# A minibinder against an S23 ribosomal protein

The surface covered by the binder lay on an S23 ribosomal protein from Chloroflexota, possibly a single domain of it. It took in the target's C-terminal helix and tail, a loop with its flanking helices, and a stretch nearer the N-terminus. All structures and binding outcomes here were computed, and none was measured in an experiment.

Target sequence: MCNIVQYLIDHTMSNEAAGKSISRIERFEDLEAWQQARKLVNTVYNLSDVGAFARDFTLRDQRRRAAVSIMSNIAEGFESRTQSLSIERLGRAKASYGEVRSQLYLAYNRQYVSGEVFEQTLAQAESASRLIHGLIRYTNDL

Starting design, an 80-residue helical minibinder: SVEAIIRRLERHKSPAADSIVRFIRAARAARRSGSSSAPRRYSDREVASLRDALAEVGAGILSSVEIGFLSRLINMSRRR

This is the structural model for those sequences.
Amino acid sequence: MCNIVQYLIDHTMSNEAAGKSISRIERFEDLEAWQQARKLVNTVYNLSDVGAFARDFTLRDQRRRAAVSIMSNIAEGFESRTQSLSIERLGRAKASYGEVRSQLYLAYNRQYVSGEVFEQTLAQAESASRLIHGLIRYTNDL
Amino acid sequence: SVEAIIRRLERHKSPAADSIVRFIRAARAARRSGSSSAPRRYSDREVASLRDALAEVGAGILSSVEIGFLSRLINMSRRR
């Protein structure tokens, strides 16, 4: 009983306060999809800055390029002037998520990352990719 | 689905929600007509009004993905 009441208070008060202070989404930086992509890019760089991973220059550089491409394509999708161009850019971002996920399996197989880090980073990438998938699906449903 | 967005906004029954529904329906109609007429372009004032309306109703009614979809659609509808 107490936990349910506290949960409702926290979410109700947070939503009401957020409703009065919700920032408008005017720029691609305001999109959760872009913010989650940025977080994944930071994770990828941090993982590939240490140990044996940092010394595997080919895999490190390929993974970093794919991660940066996600952020760029989301921004371009938001700025696009047509639905067709926007979907194309978001599709490239989704493909780059796939590339990052694939390379993460390779980093795990090479033991550059622990099983725990692998699973956490994989889940992070999958969750962020679903935001892009949703944007594309809604646009196609329009 | 876009219809689910419309239904939730219609149940909310506020001027902000109504303006967003009208915007979505206009965008949908333009895409489905197959005509060569360009989609309606919105003035800066109209765009600001839509963004305000979305901020007012979005977090309580729409998911983050739905807000992002509509925000991008509004941004695309701006005059040059």
């Amino acid at each position: 009983m107490c936990n349910i009441v506290q949960y409702l208070i926290d979410h109700t008060m947070s939503n009401e306060a957020a409703g009065k202070s919700i920032s408008r989404i005017e720029r691609f930086e305001d999109l959760e999809a872009w913010q989650q992509a940025r977080k994944l890019v930071n994770t990828v760089y941090n993982l590939s800055d240490v140990g044996a991973f940092a010394r595997d220059f080919t895999l490190r550089d390929q993974r970093r390029r794919a991660a940066v491409s996600i952020m760029s394509n989301i921004a371009e999708g938001f700025e696009s002037r047509t639905q067709s161009l926007s979907i194309e850019r978001l599709g490239r971002a989704k493909a780059s998520y796939g590339e990052v996920r694939s390379q993460l399996y390779l980093a795990y197989n090479r033991q550059y990352v622990s099983g725990e880090v692998f699973e956490q980073t994989l889940a992070q990438a999958e969750s962020a990719s679903r935001l892009i998938h949703g944007l594309i699906r809604y646009t196609n449903d329009l | 689905s876009v219809e689910a967005i419309i239904r939730r906004l219609e149940r909310h029954k506020s001027p902000a929600a109504d303006s967003i529904v009208r915007f979505i329906r206009a965008a949908r109609a333009a895409r489905r007509s197959g005509s060569s007429s360009a989609p309606r372009r919105y003035s800066d004032r109209e765009v600001a009004s839509l963004r305000d309306a979305l901020a007012e109703v979005g977090a309580g009614i729409l998911s983050s993905v739905e807000i992002g979809f509509l925000s991008r659609l509004i941004n695309m509808s701006r005059r040059r």

At the start, the binder's fourth helix made most of the contacts, with its Val65 and Phe69 resting on the target's C-terminal helix. Each step made one change to the working design, the best so far, and was judged against it.

## The target's loop and its flanks

The first step changed serine 37 to aspartate, in a binder loop with no steady hold on the target at that position. Predicted binding was stronger, and the change was kept. Asp37 settled against the target's Thr82, Gln83 and Ser84, hydrogen bonding with Ser84 and, backbone to backbone, with Gln83. A short carboxylate readily accepts hydrogen bonds from backbone amides and hydroxyls, so it probably anchored this loop.

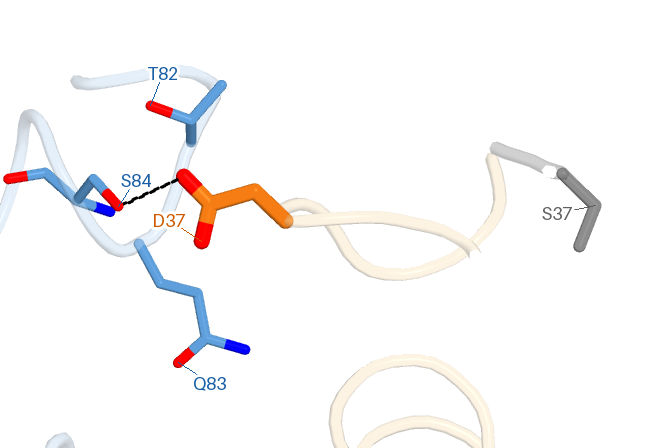
Serine 37 to aspartate beside Thr82, Gln83 and Ser84, with the old binder overlaid on the new pose, the old side chain gray, the new one orange and target residues blue. The close-ups each come from a single predicted structure, whose polar contacts are dashed; the text follows the consensus of the predictions, so the two can differ.

Next came methionine 76 to leucine, in the fourth helix, where the methionine lay along the target from Ser80 to Gln83. Computed binding went down sharply, and methionine stayed. Leucine reached only Arg81 and Gln83, and the binder's Asp37 lost its backbone bond to Gln83. A shorter, branched side chain probably could not follow the loop as flexible methionine had.

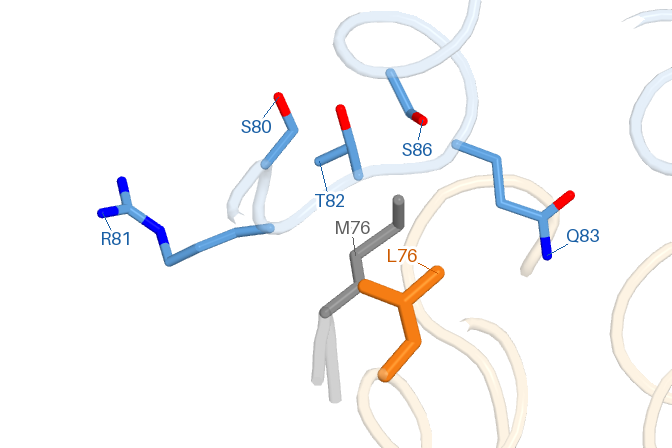
Methionine 76 to leucine, with the target's Ser80 to Gln83 and Ser86.

The neighboring asparagine 75 touched the target's Phe78 and hydrogen bonded to its backbone. Changing it to histidine was predicted to stabilize the complex, and His75 joined the working design. It lay against both Phe78 and Glu79 and hydrogen bonded to the glutamate. The imidazole seemed to suit an aromatic and an acidic neighbor at once.

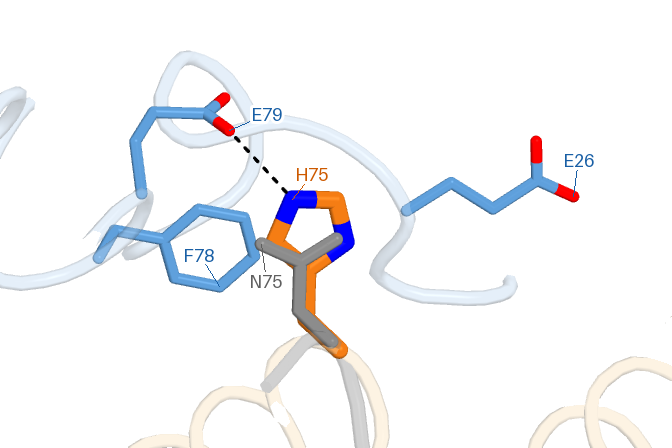
Asparagine 75 to histidine, with the target's Glu26, Phe78 and Glu79.

The following step took methionine 76, then against the target's Arg81, Thr82 and Gln83, to arginine. The predicted effect was strongly negative, and the change was dropped. The model could not place this variant reliably, so its contacts were unknown. A positive charge near Arg81 may have been unwelcome, though leucine had shown that shape probably mattered too.

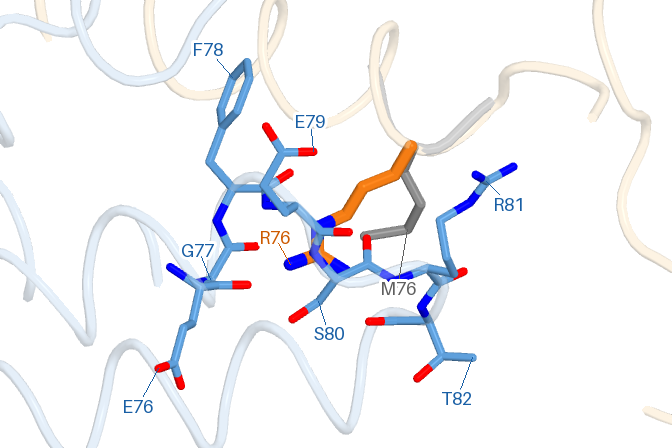
Methionine 76 to arginine, overlaid on the earlier pose, with the target's Glu76 to Thr82.

Histidine 75, with its hold on the target's Phe78 and Glu79, was then changed to phenylalanine. Predicted affinity fell, so histidine remained. The new ring touched both residues but could not hydrogen bond to Glu79. The binder's Arg72 gained backbone partners nearby, while its Asp37 let go of Thr82 and Gln83. Ring packing alone was apparently insufficient.

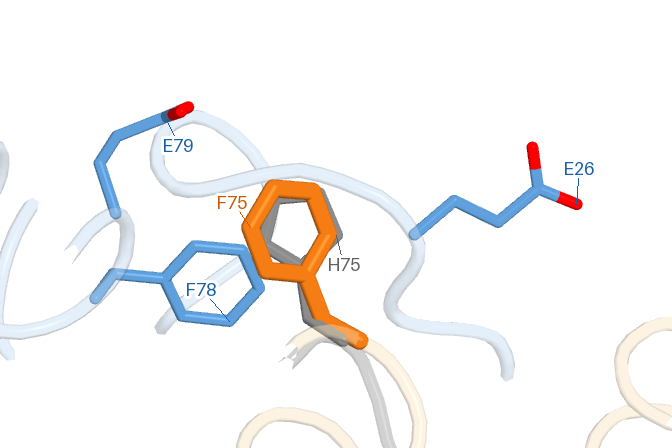
Histidine 75 to phenylalanine, with the target's Glu26, Phe78 and Glu79.

Another step changed histidine 75 to arginine, again at the contact with Phe78 and Glu79. Predicted binding was much weaker, and arginine was discarded. It formed a salt bridge with Glu79 and bonded to the Phe78 backbone, but the binder's Arg31 and Asp37 both lost touch with the target's Gln83. Like phenylalanine, it may have been too large to leave the neighboring contacts intact.

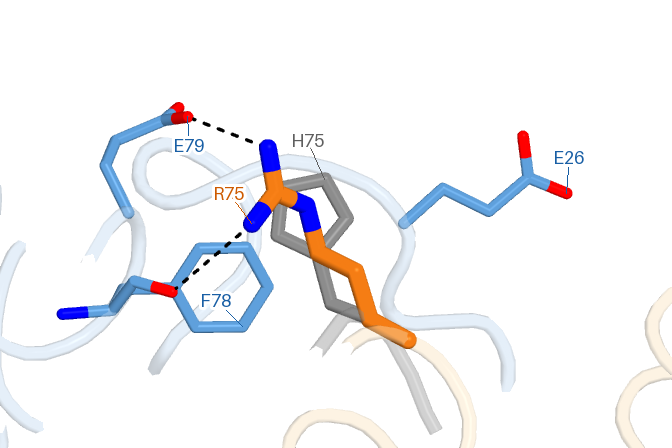
Histidine 75 to arginine, with the target's Glu26, Phe78 and Glu79.

## The surface around the target's Leu31 and Leu135

The binder's arginine 72 leaned on the target's Phe78 and hydrogen bonded to Gln83, Ser86 and Thr139. When it was changed to methionine, computed binding went up, and Met72 was carried forward. The hydrogen bonds disappeared, and the side chain instead nestled among the target's Leu31, Phe78 and Leu135. Covering that hydrophobic patch was probably worth more than polar bonds for which water competes.

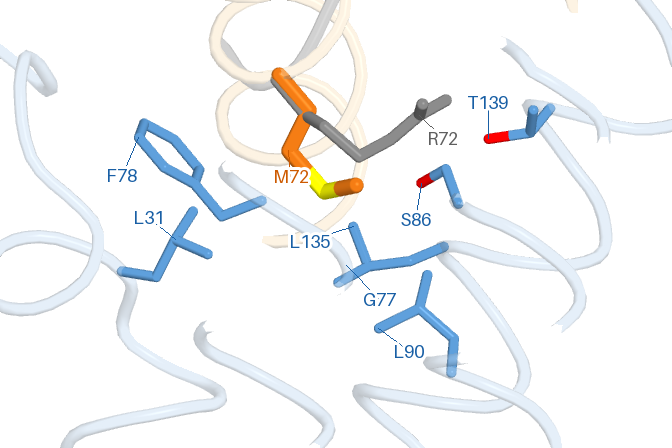
Arginine 72 to methionine, with target residues including Leu31, Phe78, Leu135 and Thr139.

One helical turn away, glycine 68 only grazed the target's Ile25, Leu31 and Leu135. Changing it to arginine was predicted to destabilize the complex severely, and glycine stayed. Arg68 pressed on Ile25 and Leu31 and formed a salt bridge with the target's Glu32. However, the binder's Ser64 lost its bond to Glu32, Val65 left Leu131, and Asp37 lost its backbone bond to Gln83. The long side chain probably wedged the helix out of position.

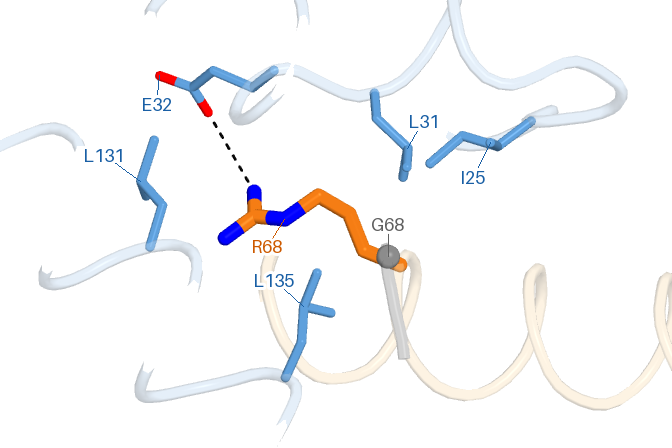
Glycine 68 to arginine, with the target's Ile25, Leu31, Glu32, Leu131 and Leu135.

The same lightly engaged glycine 68 was next changed to aspartate. Predicted affinity held about level, and the change was not adopted. Asp68 touched the target's Leu31 and hydrogen bonded to the backbone of Glu32 and Ala33, while the binder lost the bond from Ser64 to Glu32 and the contact of Phe69 with Leu142. A short side chain seemed to fit, with gains and losses canceling.

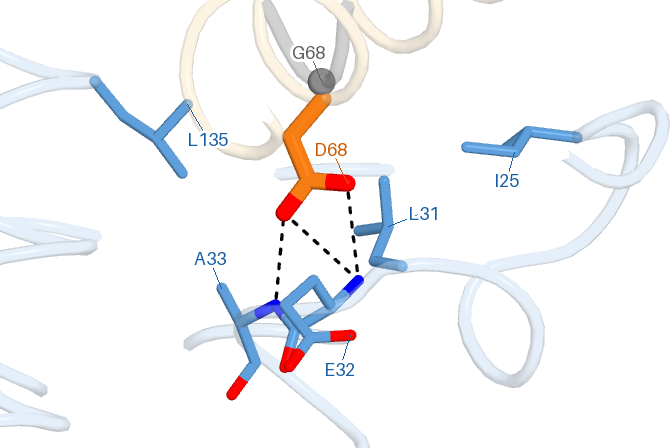
Glycine 68 to aspartate, with the target's Ile25, Leu31, Glu32, Ala33 and Leu135.

## The target's terminal regions and the rim

In the binder's second helix, arginine 31 hydrogen bonded to the backbone of the target's Thr139. Changing it to lysine left computed binding essentially unchanged, and arginine was retained. Lysine kept that bond, added one to the Asn140 backbone and touched Leu142. Either basic group could apparently serve the carbonyls at this helix end.

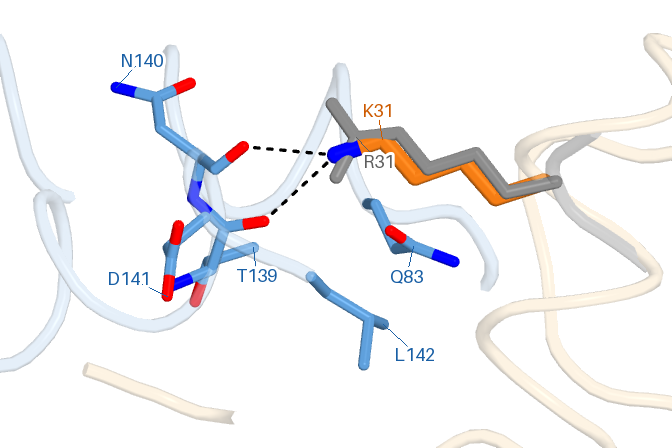
Arginine 31 to lysine, with the target's Gln83 and Thr139 to Leu142.

Serine 71, which rested on the target's Ile25, was changed to alanine. The predicted effect was neutral, so serine stayed. Alanine made the same contact, suggesting that the hydroxyl contributed little.

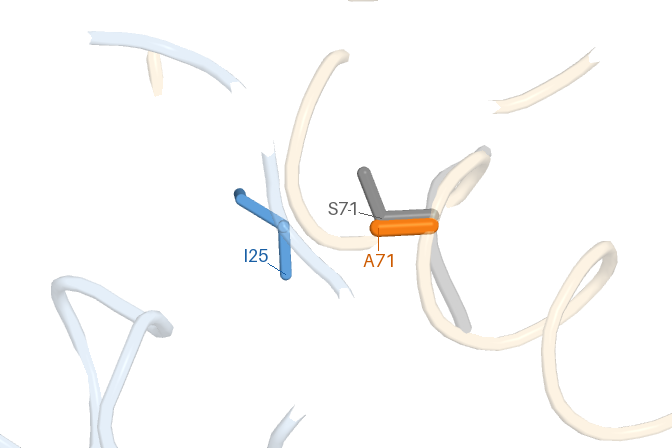
Serine 71 to alanine, with the target's Ile25.

In the third helix, alanine 48, which just brushed the target's Arg24, became aspartate. Predicted binding was no stronger or weaker, and the change was set aside. Asp48 did form a salt bridge with Arg24, but the binder's Asp52 already paired with that arginine, so another acid may have been redundant.

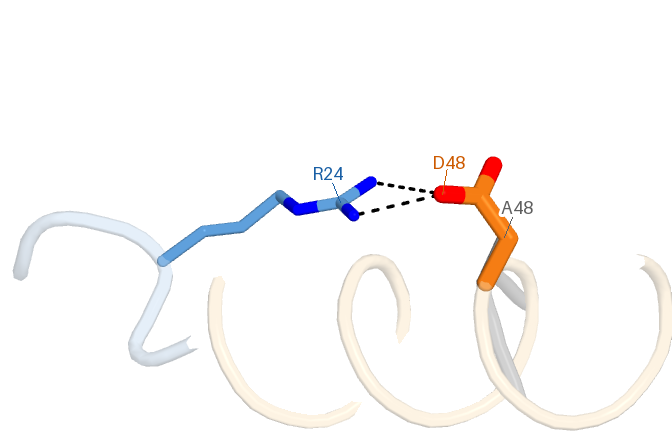
Alanine 48 to aspartate, with the target's Arg24.

Next door, serine 49, which had no lasting target contact, was changed to arginine. Computed binding hardly moved, and serine remained. The longer side chain found no partner either, which probably explained the result.

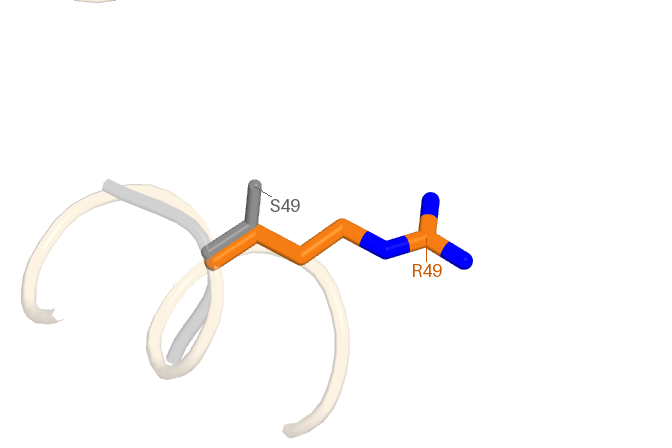
Serine 49 to arginine, with no target residue close enough to draw.

Serine 36 to threonine altered a binder loop residue that also stood clear of the target. Predicted affinity stayed about the same, and the change was not kept. Threonine remained unengaged despite sitting beside Asp37, so its extra methyl presumably had nothing to cover.

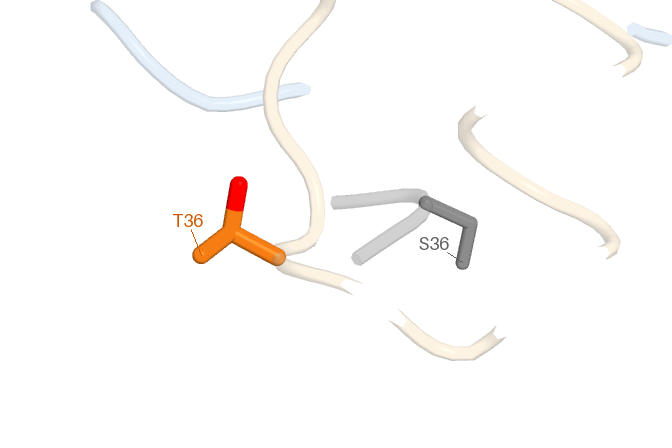
Serine 36 to threonine, with the old binder overlaid on the new pose and no target residue close enough to draw.

Glutamate 56, a third-helix residue without a steady target partner, was changed to glutamine. This was predicted neither to stabilize nor to destabilize the complex, and glutamate stayed. Glutamine found no partner either, so the charge there seemed unimportant.

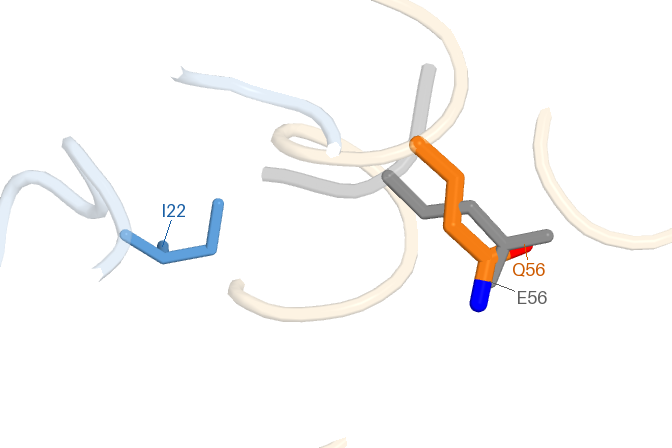
Glutamate 56 to glutamine, with the target's Ile22.

Back in the fourth helix, leucine 73, which lay against the target's Leu142, was changed to arginine. The predicted effect was negligible, and leucine was retained. Arg73 kept the Leu142 contact and hydrogen bonded to Gln83, while the binder's Arg31 lost its bond to Thr139, perhaps an even exchange.

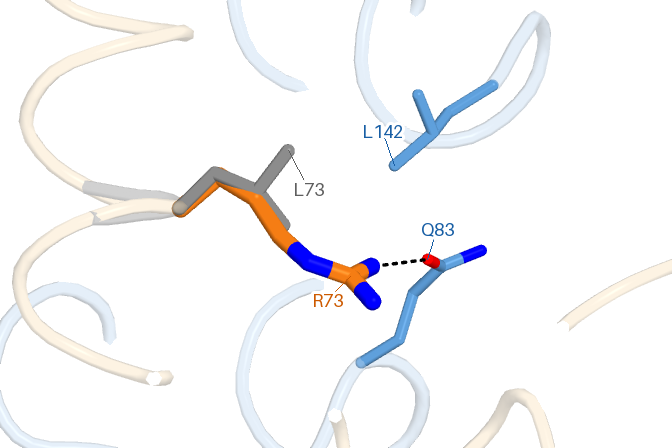
Leucine 73 to arginine, with the target's Gln83 and Leu142.

## The interface as a whole

The best design combined serine 37 to aspartate, asparagine 75 to histidine and arginine 72 to methionine. Its predicted binding was far stronger than that of the starting design, and its interface was modelled with confidence.

Final design: SVEAIIRRLERHKSPAADSIVRFIRAARAARRSGSSDAPRRYSDREVASLRDALAEVGAGILSSVEIGFLSMLIHMSRRR

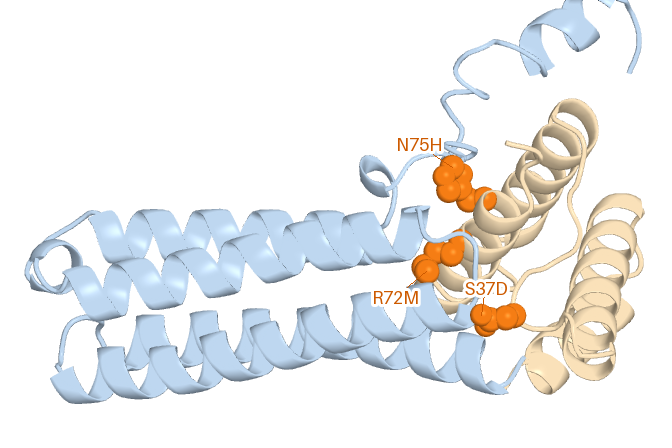
The final complex, with the target pale blue, the binder pale orange and the changed side chains as orange spheres.

The predictions favored a fourth helix with a flexible hydrophobic side chain at binder position 72, covering the target's Leu31, Phe78 and Leu135. The binder's Val65, Glu66 and Phe69, gathered around the target's Tyr138, completed this core, though they were never varied. Along the target's loop, the predictions favored a compact hydrogen-bonding ring at binder position 75, methionine at 76 and a short acceptor such as aspartate at 37.

They argued against arginine at binder positions 68, 72, 75 and 76, phenylalanine at 75 and leucine at 76, and position 68 seemed best kept small. Added salt bridges and changes at the rim brought no predicted gain. Every weakened variant with a usable pose had lost the backbone bond between the binder's Asp37 and the target's Gln83, which suggested that new contacts should not come at that anchor's expense.